Side-chain recognition between an antibody Fv and a nucleoside 2-deoxyribosyltransferase

The target is a Selenomonadaceae nucleoside 2-deoxyribosyltransferase, or possibly one domain of it: EHVGDLSLSTIEDKGDKAIYEQDTAWLRECDVVVAECTQVSLGVGYELAYAEAHNKEVHIFYRPNETQLSAMLSGNEYFKIHRYNSEDELLELVKKMWG

The starting antibody Fv is: VH: EVQLQESGPSLVKPSQTLSLTCSVTGDSITSDDWSWIRKFPGNKLEYMGYISGKGNTHYHPSLKSRISITRDTSKNQYYLQLNSVTTEDTATYYCARGDLDYWGQGTSVTVSS VL: DIVLTQSPATLSVTPGDSVSLSCRASQSIKAFLHWYQQKSHESPRLLIKYADDLESGIPSRFSGSGSGTDFTLSINSVETEDFGMYFCQQDFNHPYTFGGGTKLEIK

Predicted starting complex, target first:
Amino acid sequence: EHVGDLSLSTIEDKGDKAIYEQDTAWLRECDVVVAECTQVSLGVGYELAYAEAHNKEVHIFYRPNETQLSAMLSGNEYFKIHRYNSEDELLELVKKMWG
Amino acid sequence: EVQLQESGPSLVKPSQTLSLTCSVTGDSITSDDWSWIRKFPGNKLEYMGYISGKGNTHYHPSLKSRISITRDTSKNQYYLQLNSVTTEDTATYYCARGDLDYWGQGTSVTVSS
Amino acid sequence: DIVLTQSPATLSVTPGDSVSLSCRASQSIKAFLHWYQQKSHESPRLLIKYADDLESGIPSRFSGSGSGTDFTLSINSVETEDFGMYFCQQDFNHPYTFGGGTKLEIK
Repeated sequence: EHVGDLSLSTIEDKGDKAIYEQDTAWLRECDVVVAECTQVSLGVGYELAYAEAHNKEVHIFYRPNETQLSAMLSGNEYFKIHRYNSEDELLELVKKMWG
Repeated sequence: EVQLQESGPSLVKPSQTLSLTCSVTGDSITSDDWSWIRKFPGNKLEYMGYISGKGNTHYHPSLKSRISITRDTSKNQYYLQLNSVTTEDTATYYCARGDLDYWGQGTSVTVSS
Repeated sequence: DIVLTQSPATLSVTPGDSVSLSCRASQSIKAFLHWYQQKSHESPRLLIKYADDLESGIPSRFSGSGSGTDFTLSINSVETEDFGMYFCQQDFNHPYTFGGGTKLEIK
């Protein structure tokens, strides 16, 4: 089982096309995608939709005391939405569930 | 200390709207999600839905056509409305914070003629 | 919907006994499983989060285990204050669901 973490992707100095192809290939290899979405970027939003289109299991974590999750995420029944309260809690949860 | 307390009528007639209030102290309803849960006779619990700190709602699919959760931030209260009730809606109703770590005391509601 | 099946429905014990309560999920929920206690005329009380994390203020005689579909709540040396209903609850996916409960009662 391959788990992708969209919050930690590293991008070397490559052209836009190479970055897009590398990131989407990585997503296609994953079985499960885990994303932290308290401060979601446009790129993460696209990658979540891409993962859904490729039938990946998607888990989204956010901090409800800091933000309201975008309706484009919370309103999509495909995503599994989880709340958490601190960075340490999130790390422990991800390790417990997928580590 | 976070405290929640339900209030509202204990008896509602079939086909009418059940309306309940949850009063929250010790926390702001704008800082978290706030839920309604009910417990039927026979100890079956059902998660009904929530309202977020920004006012967006999420409802159990079986209730979506007749449930409404709203709030008044100036009173630090949130509300349940359940339309077109039947005797099958007879239950103890609880309000709870999003982590389900703090619950109100529960209010018993009977739907009967 | 994810169905949580608790067994047994009723468990009759003498104070001092050690007991285990079962919760089974209709599909894998990883460790997104939580345990609650509800005594007569009280609201539910969170005991254990995420299968095995004991909530602050809960006596250490309570413990949880399991992952995936099979979960257990254990009580070592039951005390008289422990009698009541026990529910499991999942938040792996909406709608969130509860088990049917196990009644722990005095023999």

Antibody residues are labelled heavy or light and numbered sequentially along each chain; unlabelled residues are the target's. The heavy chain meets strand residues Tyr62 and Arg83 and loop residue Gln68. The light chain covers a helical patch of Leu93, Lys96, Met97 and Trp98, along with strand residues His59, Phe61, Lys80 and His82.

All structures and binding changes here are computational predictions, not observations. Each variant is compared with its parent, the best design up to that point.

If heavy p.Ser31Gln and light p.Phe92Tyr are made, binding is likely to be much poorer. In the parent, heavy Ser31 grazes Pro64 and Asn65, and light Phe92 rests against His59 and Lys80. The variant cannot be placed reliably on the target, and the old contacts do not explain why such modest changes cost so much.

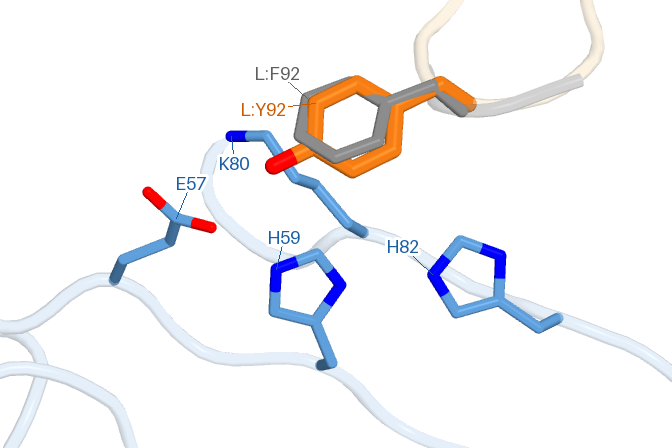
Light p.Phe92Tyr overlaid on the parent's pose near Glu57, His59 and Lys80, with the old side chain gray, the new one orange and target residues blue. The close-ups each come from a single predicted structure, whose polar contacts are dashed; some don't hold up in repeat predictions, and the text doesn't count them.

In simulations, the variant with light p.Tyr50Ile and light p.Phe92Val is predicted to bind far less favorably than the parent. Light Tyr50 normally lies against Leu93 and Met97, with its backbone hydrogen-bonded to Lys96. No dependable pose emerges, perhaps because small branched side chains cannot cover the surfaces that the two rings did.

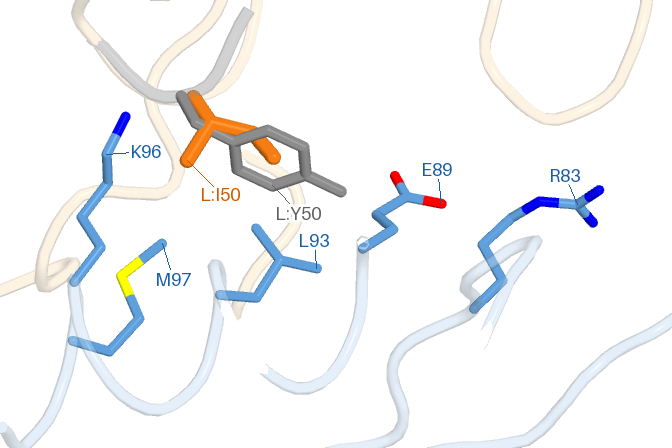
Light p.Tyr50Ile overlaid on the parent's pose beside Leu93, Lys96 and Met97.

Heavy p.Gly98Tyr, light p.Ala31Trp and light p.Asp52Leu are together predicted to be highly unfavorable for binding. Heavy Gly98 sits at the edge of Arg83, light Ala31 fits against Lys96 and Met97, and light Asp52 forms a salt bridge with Lys96. The new pose is uncertain; large rings may crowd the small positions, and leucine cannot pair with a charge.

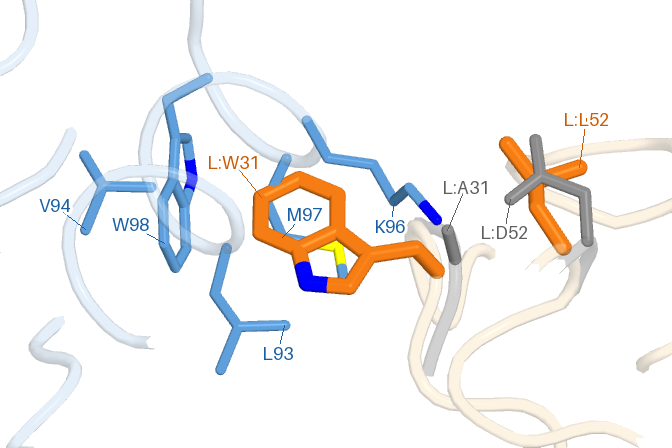
Light p.Ala31Trp and p.Asp52Leu overlaid on the parent's pose near Lys96, Met97 and Trp98.

With heavy p.Asp33Asn, light p.Tyr50Ile and light p.Phe92Leu, binding is likely to be far poorer. Heavy Asp33 hydrogen-bonds to Tyr62 and pairs with Arg83. Asparagine preserves its shape but lacks the charge needed for a salt bridge. Two interface rings also disappear, and without a reliable pose the effects cannot be separated.

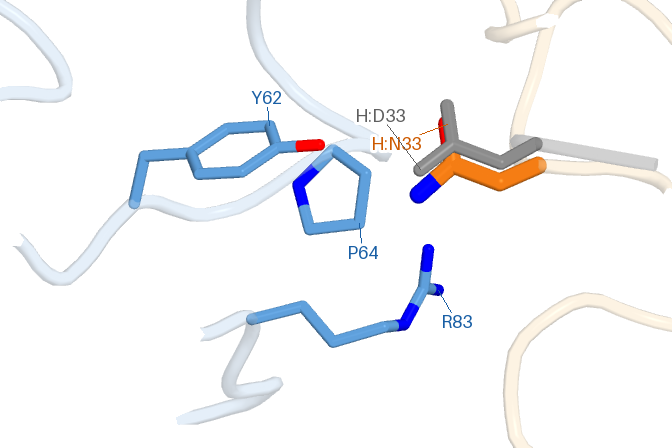
Heavy p.Asp33Asn overlaid on the parent's pose near Tyr62, Pro64 and Arg83.

The variant carrying heavy p.Asp33Trp, light p.Phe92Gln and light p.Asn93Glu is modelled to bind much less favorably than the parent. Light Asn93 originally touches Lys80, which a glutamate could in principle attract. No trustworthy pose results, and any such gain may be outweighed by losing the acid facing Arg83 and the ring against His59.

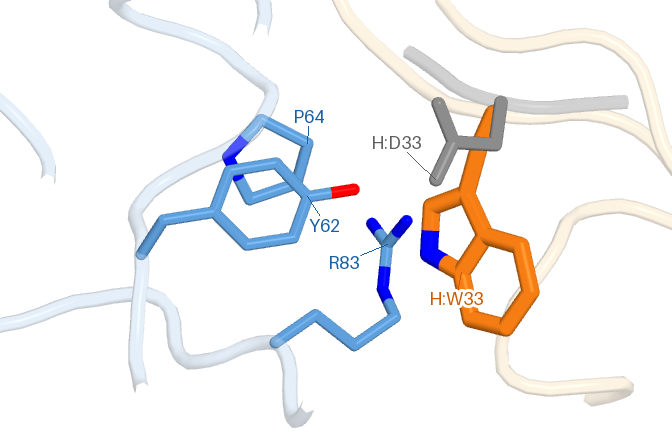
Heavy p.Asp33Trp overlaid on the parent's pose near Tyr62, Pro64 and Arg83.

Heavy p.Asp33Phe with heavy p.Asn56Leu is predicted to be strongly unfavorable, and the complex is poorly defined. Heavy Asn56 has no persistent contact in the parent, so suspicion falls on phenylalanine, which can reproduce neither the hydrogen bond to Tyr62 nor the salt bridge to Arg83.

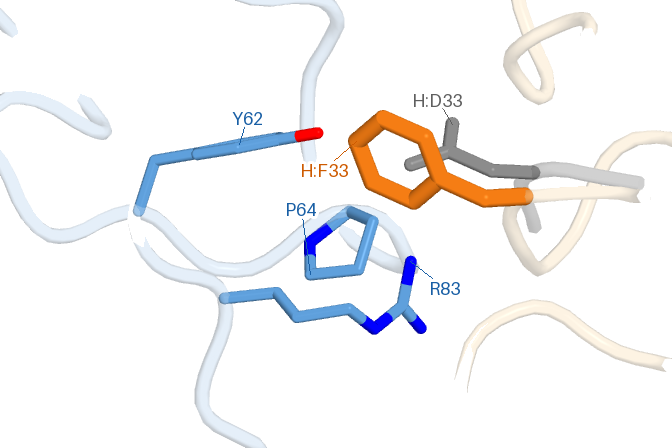
Heavy p.Asp33Phe overlaid on the parent's pose near Tyr62, Pro64 and Arg83.

If heavy p.Asp33Ile and light p.Tyr50Trp are made, binding is expected to be much poorer. Isoleucine puts hydrocarbon where Tyr62 and Arg83 had a polar partner. Tryptophan remains aromatic but may fit Leu93 and Met97 less well than tyrosine, although the pose is too uncertain to tell.

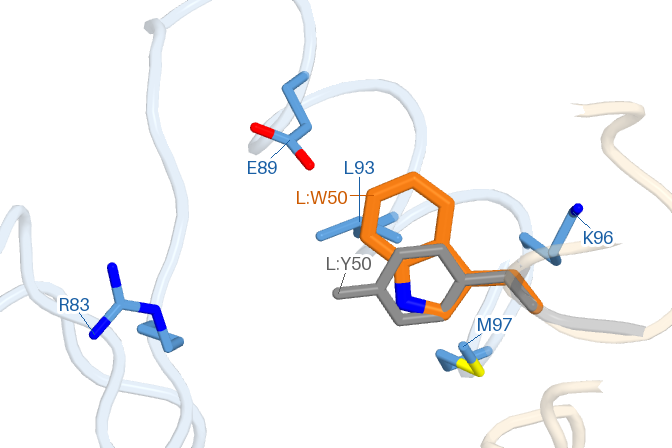
Light p.Tyr50Trp overlaid on the parent's pose beside Leu93, Lys96 and Met97.

The variant with heavy p.Lys54Leu, light p.Phe32Lys and light p.Tyr50Asn is computed to bind far less favorably and finds no reliable pose. Heavy Lys54 leans on Gln68 in the parent, while light Phe32 nestles among Phe61, His82, Met97 and Trp98. A charge in that largely nonpolar setting is probably costly, especially with the ring of light Tyr50 gone too.

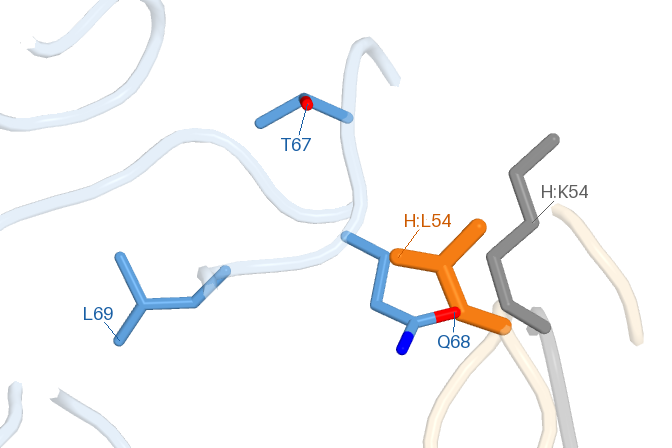
Heavy p.Lys54Leu overlaid on the parent's pose near Thr67, Gln68 and Leu69.

Heavy p.Asp33Glu, heavy p.His58Arg and light p.Phe92Tyr are together predicted to be favorable, and this variant becomes the parent. Heavy Glu33 keeps the bonds to Tyr62 and Arg83, and its longer side chain packs against Tyr62 and Pro64. Heavy Arg58 hydrogen-bonds to the backbone of Ser74, which histidine only brushed. Light Tyr92 retains the ring contacts with His59 and Lys80 and adds a hydrogen bond to Glu57. Elsewhere, heavy Asn56 bonds to Gln68 and light Lys30 reaches Trp98.

Each substitution appears to extend an existing contact, though none can be credited alone. The same tyrosine was in the first variant, so its effect should be judged together with its companions.

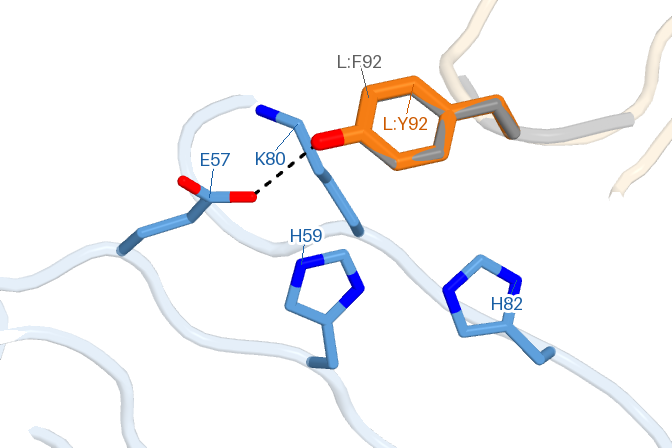
Light p.Phe92Tyr with Glu57, His59, Lys80 and His82.

If heavy p.Glu33Thr and light p.Asp52Ala are made, binding is likely to be far poorer. The substitutions remove the acids that pair with Arg83 and Lys96, respectively. No dependable pose remains, which suggests that the neighboring aspartates cannot compensate for both losses.

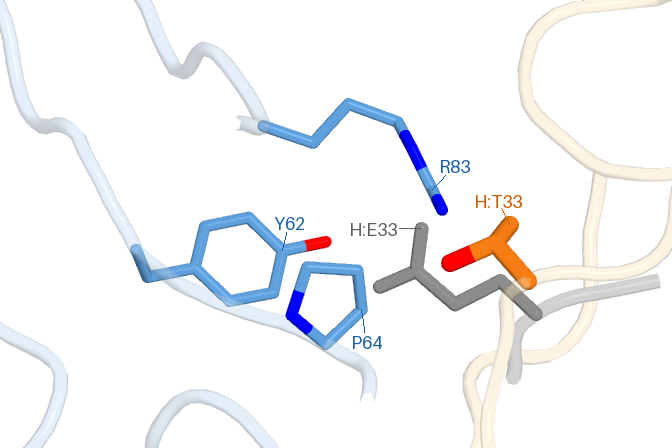
Heavy p.Glu33Thr overlaid on the parent's pose near Tyr62, Pro64 and Arg83.

In simulations, the variant with heavy p.Ser31Gln and light p.Asn93Asp is predicted to bind more favorably than the parent, which it replaces. Heavy Gln31 packs against Asn65, which serine scarcely reached. Light Asp93 keeps asparagine's contact with Lys80 and adds a salt bridge, plausibly because it supplies a complementary charge with little change of shape. Heavy Glu33 loses its packing against Tyr62, and light Lys30 its contact with Trp98. Both substitutions of the first variant are now present, so neither is inherently incompatible with the site.

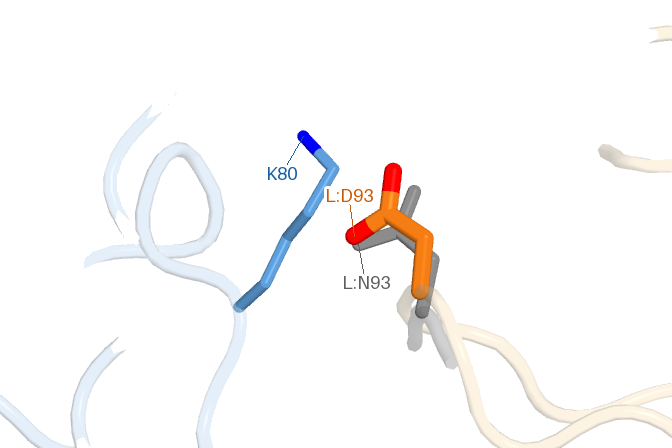
Light p.Asn93Asp with Lys80.

Heavy p.Asp32Ser with heavy p.Arg58Tyr is predicted to be very unfavorable. In this parent, heavy Asp32 pairs with Arg83 and bonds through its backbone to Asn65; serine merely grazes Pro64 and Asn65. Heavy Arg58 hydrogen-bonds to the backbones of Ser74, Asn76 and Phe79 and lies against Ile81, whereas tyrosine holds no lasting contact. A single hydroxyl presumably cannot replace arginine's several donors, and a new backbone bond from heavy Gly98 to Arg83 does not make up the difference.

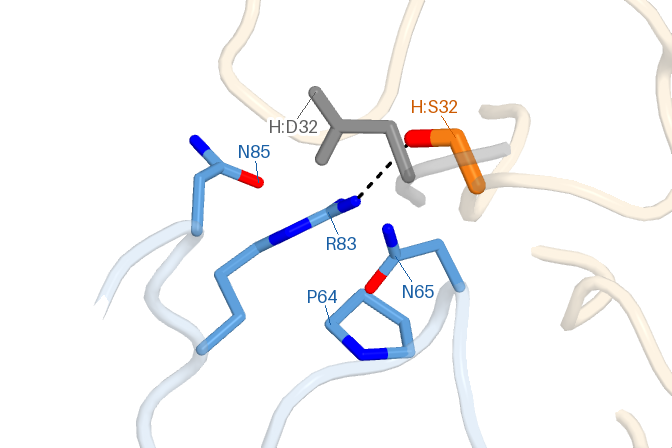
Heavy p.Asp32Ser with Pro64, Asn65, Arg83 and Asn85.

With heavy p.Ser52Gly and light p.His94Leu, binding is likely to be better, and both are carried forward. The direct contacts explain little: glycine, like serine, only skims Tyr62, and leucine gives up histidine's faint contact with Glu77. Nearby, heavy Glu33 regains its packing against Tyr62, heavy Lys54 meets Glu66, and heavy Asn56 trades packing against Gln68 for a hydrogen bond to Tyr62. Glycine may give these neighbors room to settle.

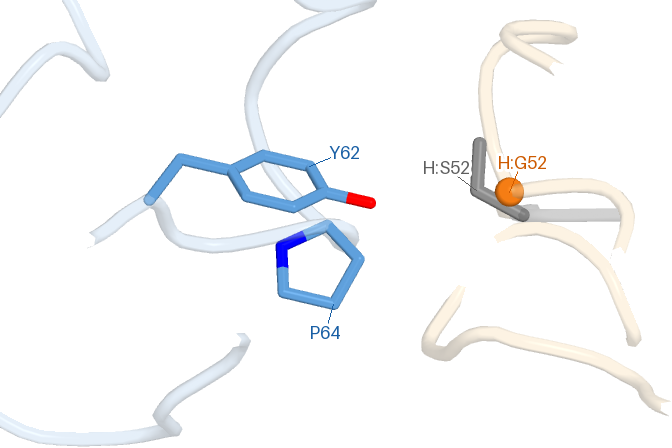
Heavy p.Ser52Gly with Tyr62 and Pro64.

The variant carrying light p.Phe32Gly and light p.Tyr92Leu is modelled to bind far less favorably than the parent. Glycine removes the ring that lay against His82, Met97 and Trp98, while leucine lacks both the flat face for His59 and Lys80 and the hydroxyl for Glu57. The pose becomes unreliable, consistent with a need for aromatic packing here.

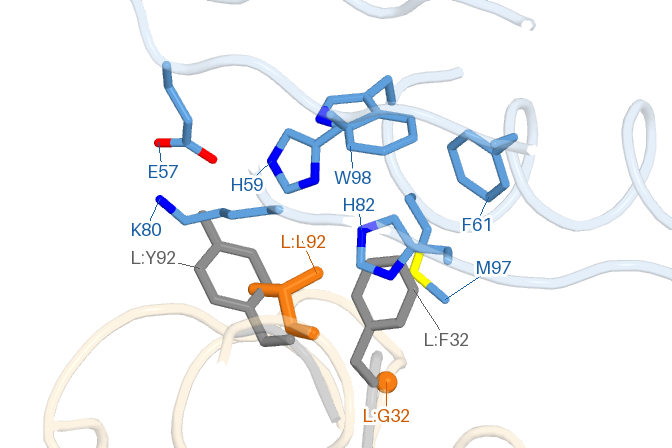
Light p.Tyr92Leu and p.Phe32Gly overlaid on the parent's pose near Glu57, His59, Lys80, His82, Met97 and Trp98.

Heavy p.Asp32Pro with heavy p.Arg58Pro is predicted to be strongly unfavorable. The salt bridge from heavy Asp32 to Arg83 shrinks to glancing contacts with Pro64 and Arg83, and heavy Pro58 keeps none of arginine's interactions. Heavy Glu33 also stops packing against Tyr62 and Pro64, and heavy Lys54 loses a bond to the Asn65 backbone, suggesting that the rigid prolines disturb their surroundings.

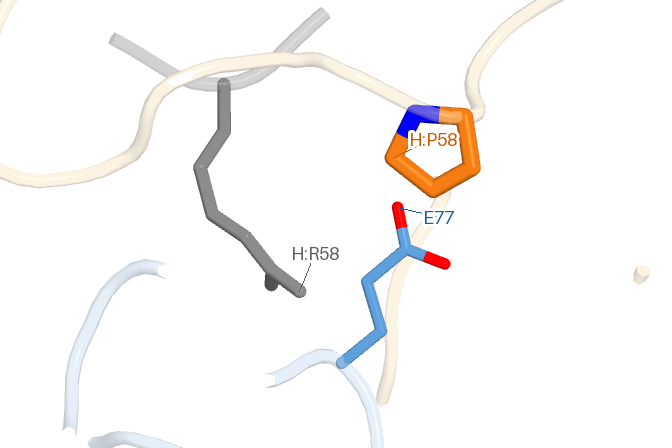
Heavy p.Arg58Pro near Glu77, with the parent overlaid on the variant's pose.

The best design combines heavy p.Ser31Gln, p.Asp33Glu, p.Ser52Gly and p.His58Arg with light p.Phe92Tyr, p.Asn93Asp and p.His94Leu. It has a confidently modelled interface and is predicted to bind far better than the starting Fv.

Its sequence is: VH: EVQLQESGPSLVKPSQTLSLTCSVTGDSITQDEWSWIRKFPGNKLEYMGYIGGKGNTRYHPSLKSRISITRDTSKNQYYLQLNSVTTEDTATYYCARGDLDYWGQGTSVTVSS VL: DIVLTQSPATLSVTPGDSVSLSCRASQSIKAFLHWYQQKSHESPRLLIKYADDLESGIPSRFSGSGSGTDFTLSINSVETEDFGMYFCQQDYDLPYTFGGGTKLEIK

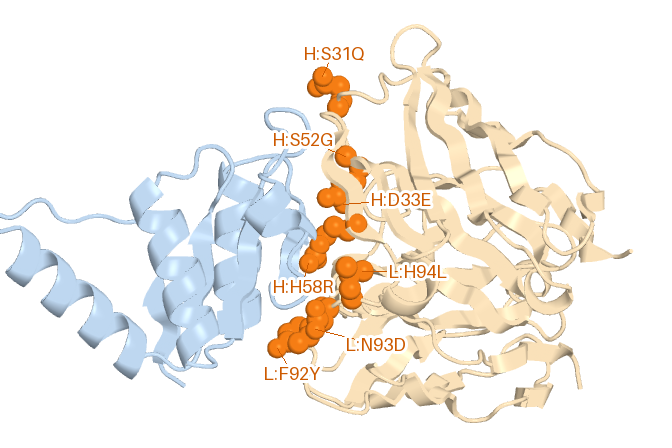
The whole final complex, with the target pale blue, the antibody pale orange and side chains that differ from the start as orange spheres.

The predictions favor acids opposite this target's basic residues: heavy Asp32 and Asp99 at Arg83, light Asp52 and Asp53 at Lys96, and light Asp93 at Lys80. Heavy position 33 also favors an acid, although in the final model its glutamate bonds to Tyr62 and packs against Arg83 without a salt bridge. Heavy position 58 suits arginine, whose long side chain reaches the backbones of Ser74, Asn76 and Phe79. Aromatic residues supply much of the packing, with light Phe32 and Tyr50 against the helix around Met97, and light Tyr92 against His59 and Lys80, its hydroxyl meeting Glu57.

Because substitutions always come in groups, these preferences are inferences. The predictions weigh against neutralizing the acids, replacing the rings with nonaromatic side chains, introducing proline at heavy positions 32 and 58, and adding bulk at light Ala31 or heavy Gly98. They favor modest changes that preserve a contact while adding reach, a hydrogen bond or a complementary charge.